# A nanobody along the strands of a RelE/ParE toxin

A methionine sits on a strand of this type II toxin-antitoxin system RelE/ParE family toxin from Thermoplasmata, offering a greasy side chain just before a helix that begins with two glutamates. Our nanobody has to deal with both kinds of chemistry.

Target: MSYRVMLSEEAVAYLRKIDKAMAARIYSWIAKNLEGCTNPRRIGKALKGNHSGEWRYRVGDHRLLARIEDEVITIYNFEIGHRSNVYD

Starting nanobody: QVKLQESGGGLVQPGGSLRLSCASSVPIYIISALGWYRQAPGKQRELVAGITYDGRTNYADSVKGRFTISRDDAKNTVFLQMNSLTTEDTAVYYCNARVYFIEGSENYWGQGTQVTVSS

The predicted pose of the binder on its target:
């Protein structure tokens, strides 16, 4: 069975606020890698310490927080990781 | 796909109360807007009550003060408490969910539950 991606209100608001080219890249990445996929856990990583099947993906400096159940991938929020990318 | 399942309809006397439930197959915290609509025979489907993901509510003028919409995110369920029912409230009541997908928003409907108010 294939999965479909859903976005929370907060996830949509985030994508509307960031740079338009970056938002388009994130939407394209989701369409290529997640929408219609058969194994959403092939990529990304489990969120540490959770029991609900929460998952994390990454596109550039943006982390996609997801929940995977019932053949749906729900992107419920985003995080930016640019602080970890501050110059060494 | 989002599946919505209404329950709690039935036959009730004027002045009575009913509580409708709508169970969702997906977490309701991601649903942009949940609502109850109704359609009486020969009439257009009309909004009765809505609740947004952040808890803001709105009501049709005809039901304000009598109906209350609420949600229980842990149970993935939205409720409609209907008090002081009149024969004008007789209709099929539908649950609706608006959900964002990567292609845009979509609306999902339950199959409806009949509410009949008669003396």
């Amino acid at each position: 069975m294939s999965y479909r991606v859903m976005l929370s209100e907060e996830a949509v608001a985030y994508l509307r606020k960031i740079d338009k080219a970056m938002a388009a890249r994130i939407y394209s990445w989701i369409a290529k890698n997640l929408e219609g996929c058969t194994n959403p856990r092939r990529i990304g990583k489990a969120l540490k310490g959770n029991h609900s099947g929460e998952w994390r993906y990454r596109v550039g400096d943006h982390r996609l927080l997801a929940r995977i159940e019932d053949e749906v991938i729900t992107i419920y929020n985003f995080e930016i990781g640019h602080r970890s990318n501050v110059y060494d | 796909q989002v599946k919505l399942q209404e329950s709690g309809g039935g036959l009730v006397q004027p002045g009575g109360s009913l509580r409708l439930s709508c169970a969702s197959s997906v977490p309701i915290y991601i649903i942009s807007a949940l609502g109850w609509y109704r359609q009486a025979p020969g009439k257009q489907r009309e909004l009765v009550a809505g609740i947004t993901y952040d808890g803001r509510t709105n009501y049709a003028d005809s039901v304000k003060g009598r109906f209350t919409i609420s949600r229980d995110d842990a149970k993935n369920t939205v409720f409609l408490q209907m008090n002081s029912l009149t024969t004008e409230d007789t209709a099929v009541y539908y649950c609706n969910a608006r959900v964002y997908f990567i292609e845009g928003s979509e609306n999902y409907w339950g199959q409806g539950t009949q509410v009949t108010v008669s003396s």

The structures and binding effects here are all computed, so treat them as plausible guesses, not measurements. Numbering runs sequentially along each chain, with no antibody scheme, and residues are the nanobody's unless marked as the target's.

At the start, CDR1 and CDR3 flank target M6, CDR2 touches target E9, and Y100 forms a backbone-to-backbone hydrogen bond with target L7. Each step modifies the current lead, the best design so far, and only improvements are carried forward.

## Around target M6 and E9

Step 1 makes V26W, Y53R and E106N. V26 rests on target M6, Y53 on target E9, and E106 forms a salt bridge with target R4. The mutant should bind far less avidly than the current lead. No reliable pose emerges, so blame is hard to assign.

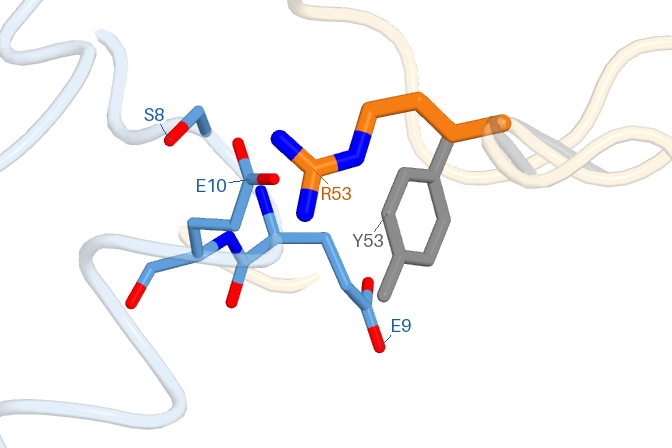
Y53R laid onto the earlier pose near target S8, E9 and E10, with the old side chain gray, the new one orange and target residues blue. Dashes in these pictures mark polar contacts in a single prediction; the discussion ignores those that don't recur across predictions.

Step 2 tries Y53F alone, removing the hydroxyl from the ring against target E9. The complex is predicted to hold about as before, and the tyrosine stays. Phenylalanine makes the same contact, suggesting that the hydroxyl adds little in this pose.

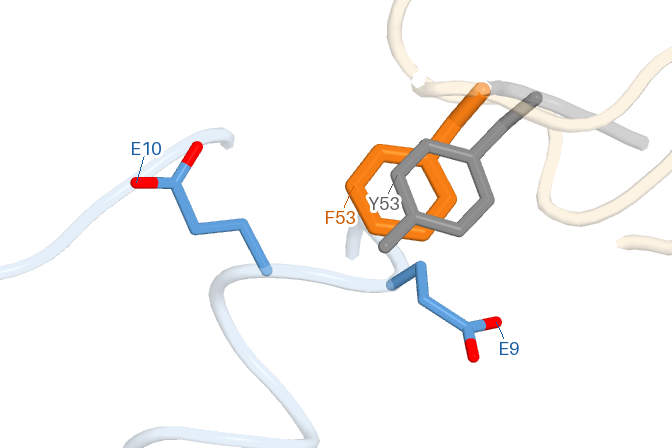
Y53F beside target E9 and E10.

Step 3 combines I30N, S32T and Y53M. I30 lies against target M6, S8 and T74, S32 hydrogen-bonds to target E9, and Y53 leans on that glutamate. This variant is expected to associate far less readily. Its placement is uncertain, and the three effects cannot be separated.

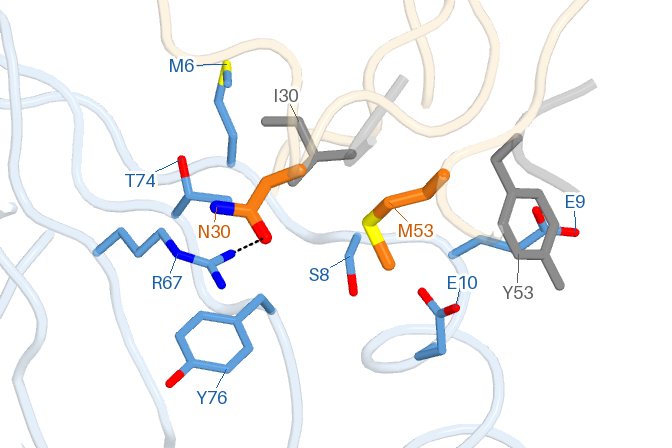
I30N and Y53M near target M6, E9, R67 and Y76.

Step 4 makes V26Y, Y100W, I102K and E103Y. V26 touches target M6, Y100 covers target L7, E9 and V12, and I102 meets target V5, A31 and E35. E103 pairs with target R4 but sits near target E35's like charge. This sequence is predicted to bind far more loosely, with no dependable pose. Putting lysine into a largely nonpolar patch is one possible cost.

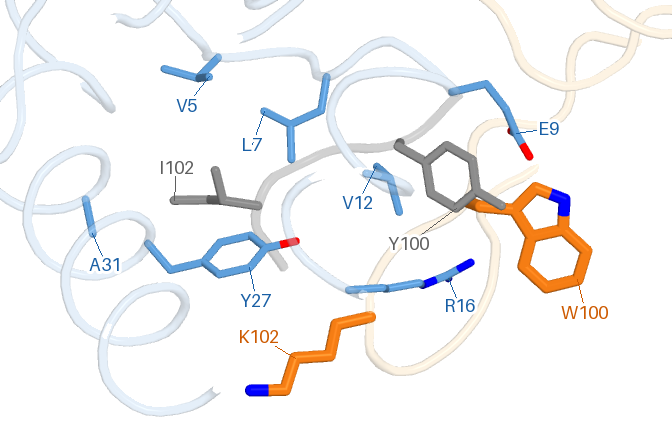
I102K and Y100W laid onto the earlier pose near target V5, L7, V12 and Y27.

Step 5 pairs I30F with Y100W, enlarging the residues on target M6 and L7, respectively. In a word, the prediction is worse. Again the pose is unresolved, though either larger side chain might crowd the strand.

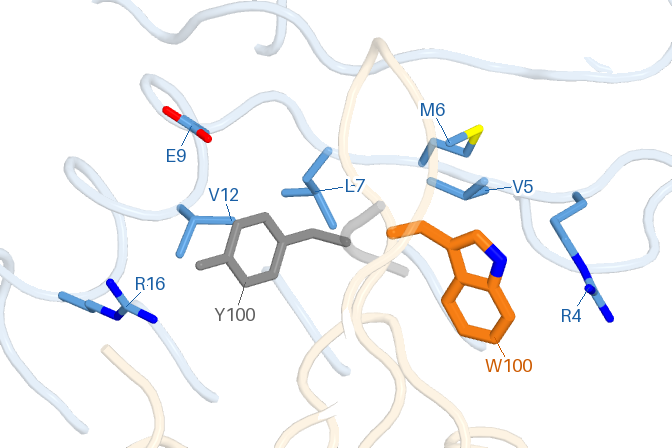
Y100W near target L7, E9, V12 and R16.

## The acidic patches and the strand between them

Step 6 makes P27R and T52S. P27 grazes target E69, and T52 has no consistent contact. The pair leaves the nanobody a stronger predicted binder and the new lead. R27 forms salt bridges with target E69 and D70, while S52 brushes target E9. Elsewhere, R98 pairs with target E9 and V26 leaves target M6. Charge matching is the likely gain, though neither substitution is tested alone.

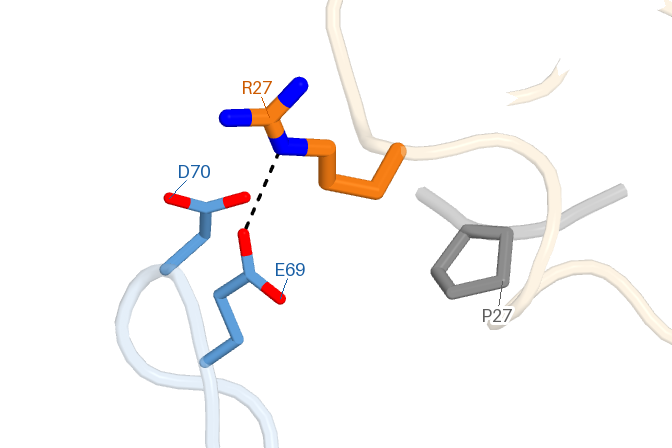
P27R beside target E69 and D70.

Step 7 tries Y53R and I102M. Y53 now lies against target S8, R67 and Y76, hydrogen-bonding to the arginine, while I102 nestles among target V5, Y27, I30, A31 and E35. The mutant should bind less avidly than the current lead. R53 gains a salt bridge to target E10, and M102 keeps all but the target E35 contact. One new charge pair may not repay the lost aromatic packing.

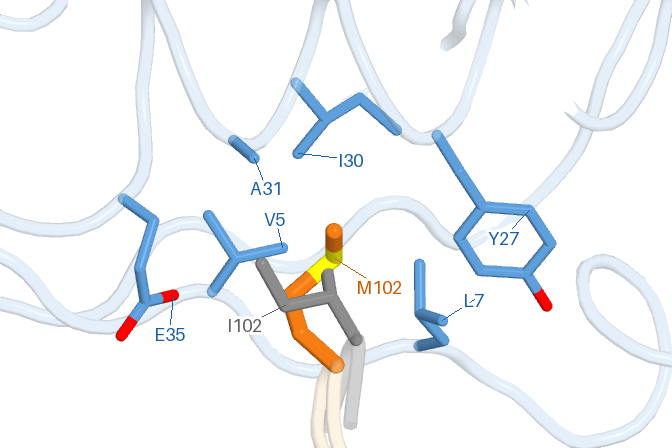
I102M among target V5, Y27, I30, A31 and E35.

Step 8 makes Y29Q, S32T, Y100F and F101L. Y29 contacts target R67 and E69, S32 target S8 and E9, Y100 target L7, E9 and V12, and F101 target R4 and M6. With these changes, the modelled complex weakens. F100 and L101 preserve their contacts, but Q29 loses its hold and T32 only skims target E9, which points toward CDR1.

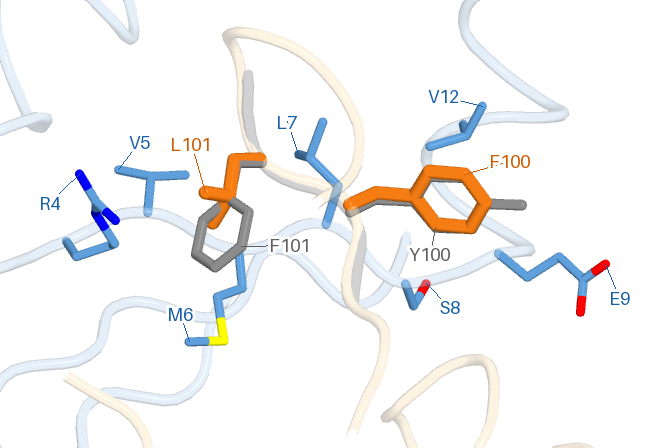
Y100F and F101L along target R4, M6, L7, E9 and V12.

Step 9 brings I30M, D54N and F101K. I30 touches target M6 and T74, D54 sits near the like charge of target E10, and F101 rests on target R4 and M6. The variant is expected to associate more readily and becomes the lead. N54 hydrogen-bonds to target E10 and the backbone of target Y76, and S52 also bonds to that glutamate. M30 makes only light contact, and K101 sits near positive target R4, so relieving the repulsion at 54 seems the likeliest benefit.

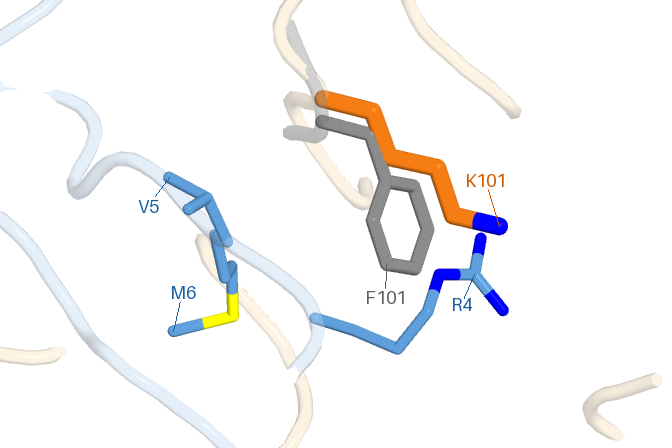
F101K beside target R4, V5 and M6.

## The middle of CDR1 and its neighbors

Step 10 is S32L, replacing a serine that now hydrogen-bonds to the backbone of target L7. This sequence is predicted to bind far more loosely. Leucine finds no stable partner, Y53 loses target M6 and T74, and N54 loses its bond to target Y76. The spot appears to need a small hydrogen-bonding side chain.

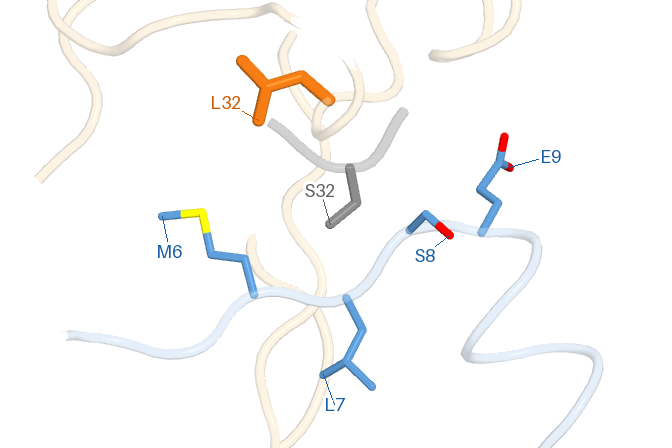
S32L near target M6, L7, S8 and E9.

Step 11 is I31L, at a residue that just grazes target M6. The one-word forecast is better, and the lead takes the leucine. It grazes the same methionine, so the contacts do not explain the gain.

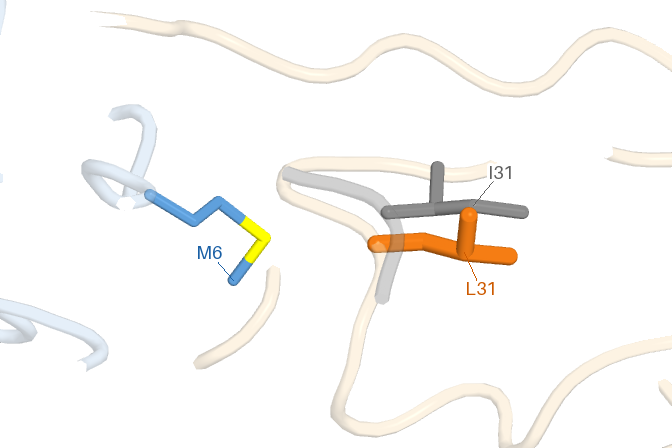
I31L beside target M6.

Step 12 combines L31I, Y100H and N107H. L31 brushes target M6, Y100 covers target L7, E9 and V12, and N107 has no regular partner. These leave a far weaker predicted binder. H100 keeps the tyrosine's contacts and adds a hydrogen bond to target E9, but I31 and H107 hold nothing, and CDR2 loses several contacts. Undoing step 11 may contribute.

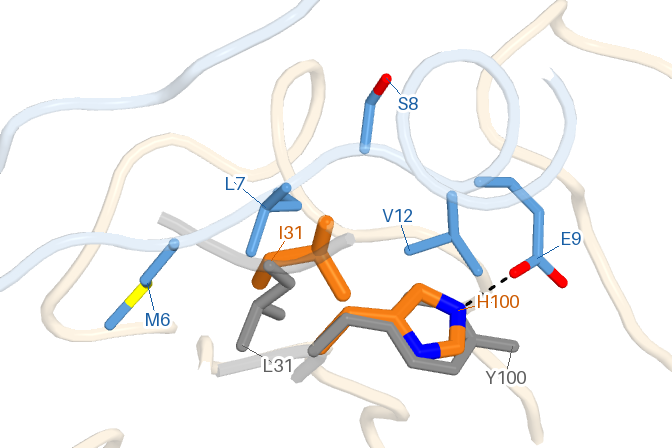
Y100H and L31I near target M6, L7, E9 and V12.

## Across the three loops

Step 13 makes M30S, S52I, Y100I and K101L. M30 rests on target V72, S52 bonds to target E10, Y100 lies along target L7, and K101 skims target V5 and L7. The mutant should bind less avidly than the current lead. I100 keeps its contacts and L101 meets target R4 and M6, but S30 touches only lightly and I52 cannot replace the serine's bond. The pose shifts, breaking S32's bond to target L7 and bringing R27 near target R67, both plausible costs.

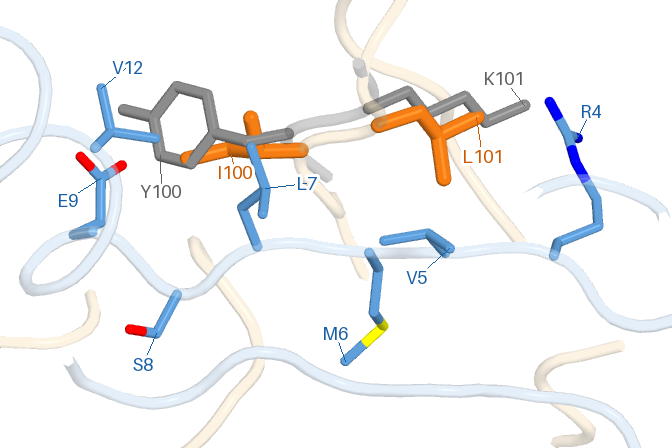
Y100I and K101L along target R4, M6, L7, E9 and V12.

Step 14 tries L31Q, Y53N, R56F and I102L. L31 grazes target M6, Y53 spans target M6, S8, R67, T74 and Y76, R56 lies against target E10, and I102 fills the patch around target Y27. The complex is predicted to weaken sharply. No trustworthy pose remains, and losing the broad footprint of Y53 is only one suspect.

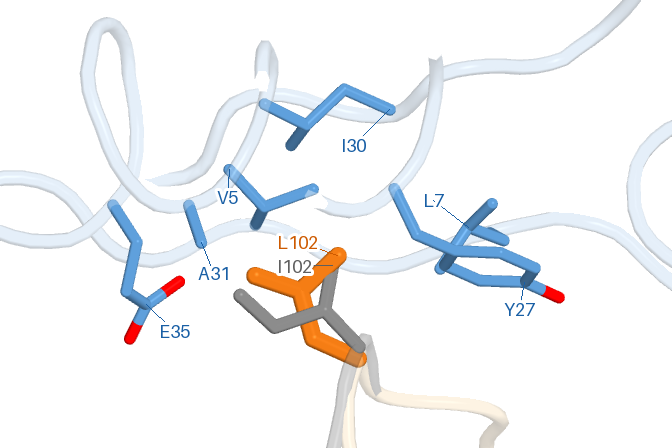
I102L among target V5, Y27, I30, A31 and E35.

Step 15 makes Y29L, M30H, R98K and Y100H. Y29 hydrogen-bonds to target E69 and D70, M30 touches target V72, R98 pairs with target E9, and Y100 covers target L7, E9 and V12. This variant is expected to associate more readily and takes the lead. L29 and K98 barely make contact, but H30 bonds to target D70 while retaining target V72, H100 adds a bond to target E9, and R27 regains a salt bridge to target E69. Histidines plausibly suit spots that mix acidic and nonpolar surface, although step 12 shows that Y100H is no guarantee.

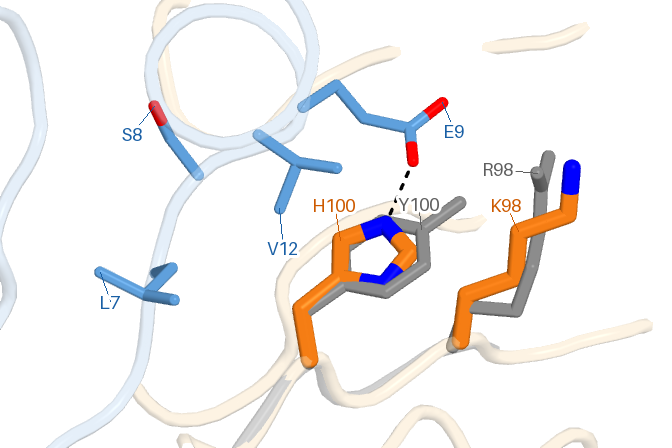
Y100H and R98K near target L7, S8, E9 and V12.

## Target E9, E10 and the adjoining strand

Step 16 is A33H, at an alanine resting on target E9. This sequence is predicted to bind about as tightly, so alanine stays. Histidine touches the same glutamate without a new hydrogen bond, suggesting spare room but little to gain.

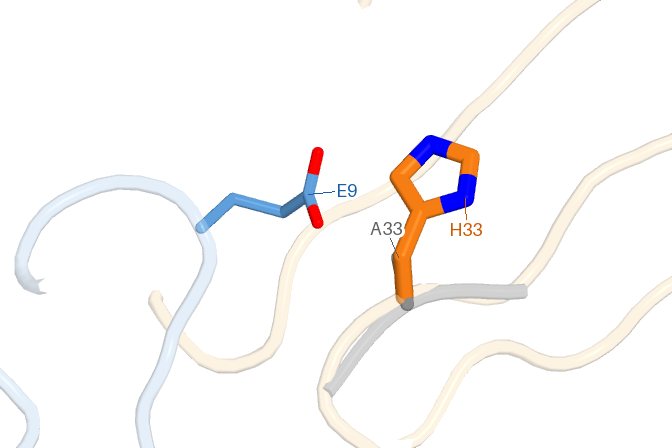
A33H beside target E9.

Step 17 is N54D, at the asparagine bonded to target E10 and the backbone of target Y76. The computed verdict is far worse. D54 has no lasting contact, the pose shifts, and R27 and H30 both lose target D70. Aspartate lacks the amide's hydrogen-bond donor and probably repels target E10, which supports the reading of step 9.

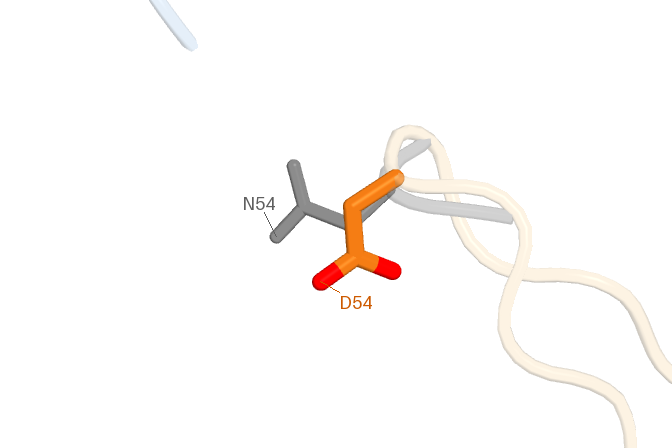
N54D, with the old binder laid onto the new pose and no target residue close enough to draw.

Step 18 pairs L31A with S32L. L31 brushes target M6, and S32 bonds to the backbone of target L7. The result is a far weaker predicted binder. The new alanine reaches target T74, but L32 has no partner and Y53 loses target M6 and its bond to target R67. Shrinking the neighbor apparently does not rescue leucine at 32.

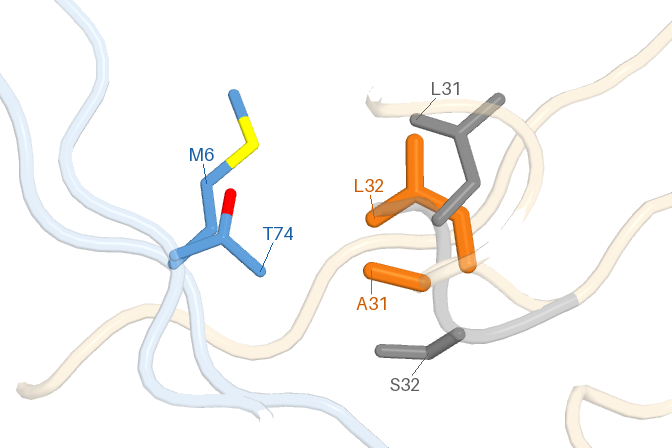
L31A and S32L near target M6 and T74, with the old binder laid onto the new pose.

Step 19 makes L29H, S32A, R56K and K101E. L29 grazes target M6 and E69, S32 bonds to target L7, R56 forms a salt bridge with target E10, and K101 skims target V5 and L7. The mutant should bind far less avidly than the current lead. E101 pairs with target R4, but H29 and K56 hold nothing, A32 only brushes target E9, and the shifted pose loses the bonds to target D70. One added salt bridge seemingly cannot offset so much.

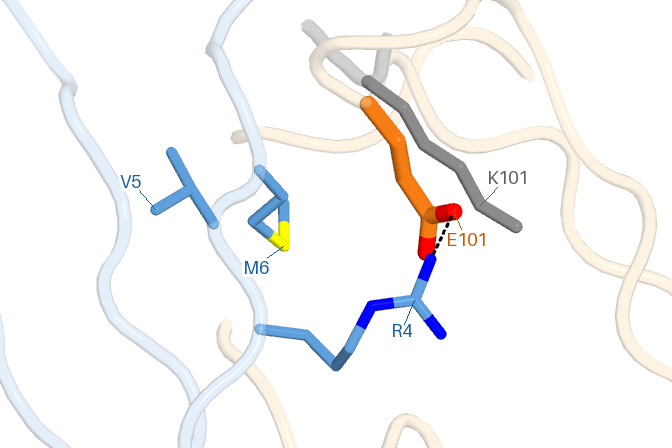
K101E beside target R4, V5 and M6.

## What this target wants

The best design comes from step 15 and carries P27R, Y29L, I30H, I31L, T52S, D54N, R98K, Y100H and F101K. It is predicted to bind far better than the start, with a confidently modelled interface.

Final nanobody: QVKLQESGGGLVQPGGSLRLSCASSVRILHLSALGWYRQAPGKQRELVAGISYNGRTNYADSVKGRFTISRDDAKNTVFLQMNSLTTEDTAVYYCNAKVHKIEGSENYWGQGTQVTVSS

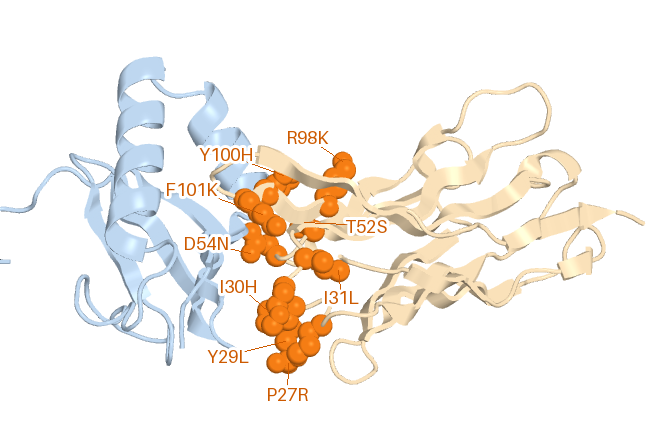
The final complex, with the target pale blue, the nanobody pale orange and side chains that differ from the start as orange spheres.

The predictions favor positive charges and hydrogen-bond donors facing the acidic patches: R27 and H30 at target E69 and D70, S52, N54 and R56 at target E10, and H100 at target E9. Target L7's backbone takes hydrogen bonds from S32 and the backbone of residue 100. Packing comes from an aromatic at 53, across target M6, T74 and Y76, and from I102 in the patch around target Y27. Leucine beats isoleucine at 31 for reasons the contacts leave unclear.

The clearest things to avoid are an acid at 54 and a bulky nonpolar residue at 32. Nonaromatic residues at 53, tryptophan at 100 and replacements for I102 also fare poorly in the predictions, though only ever alongside other substitutions.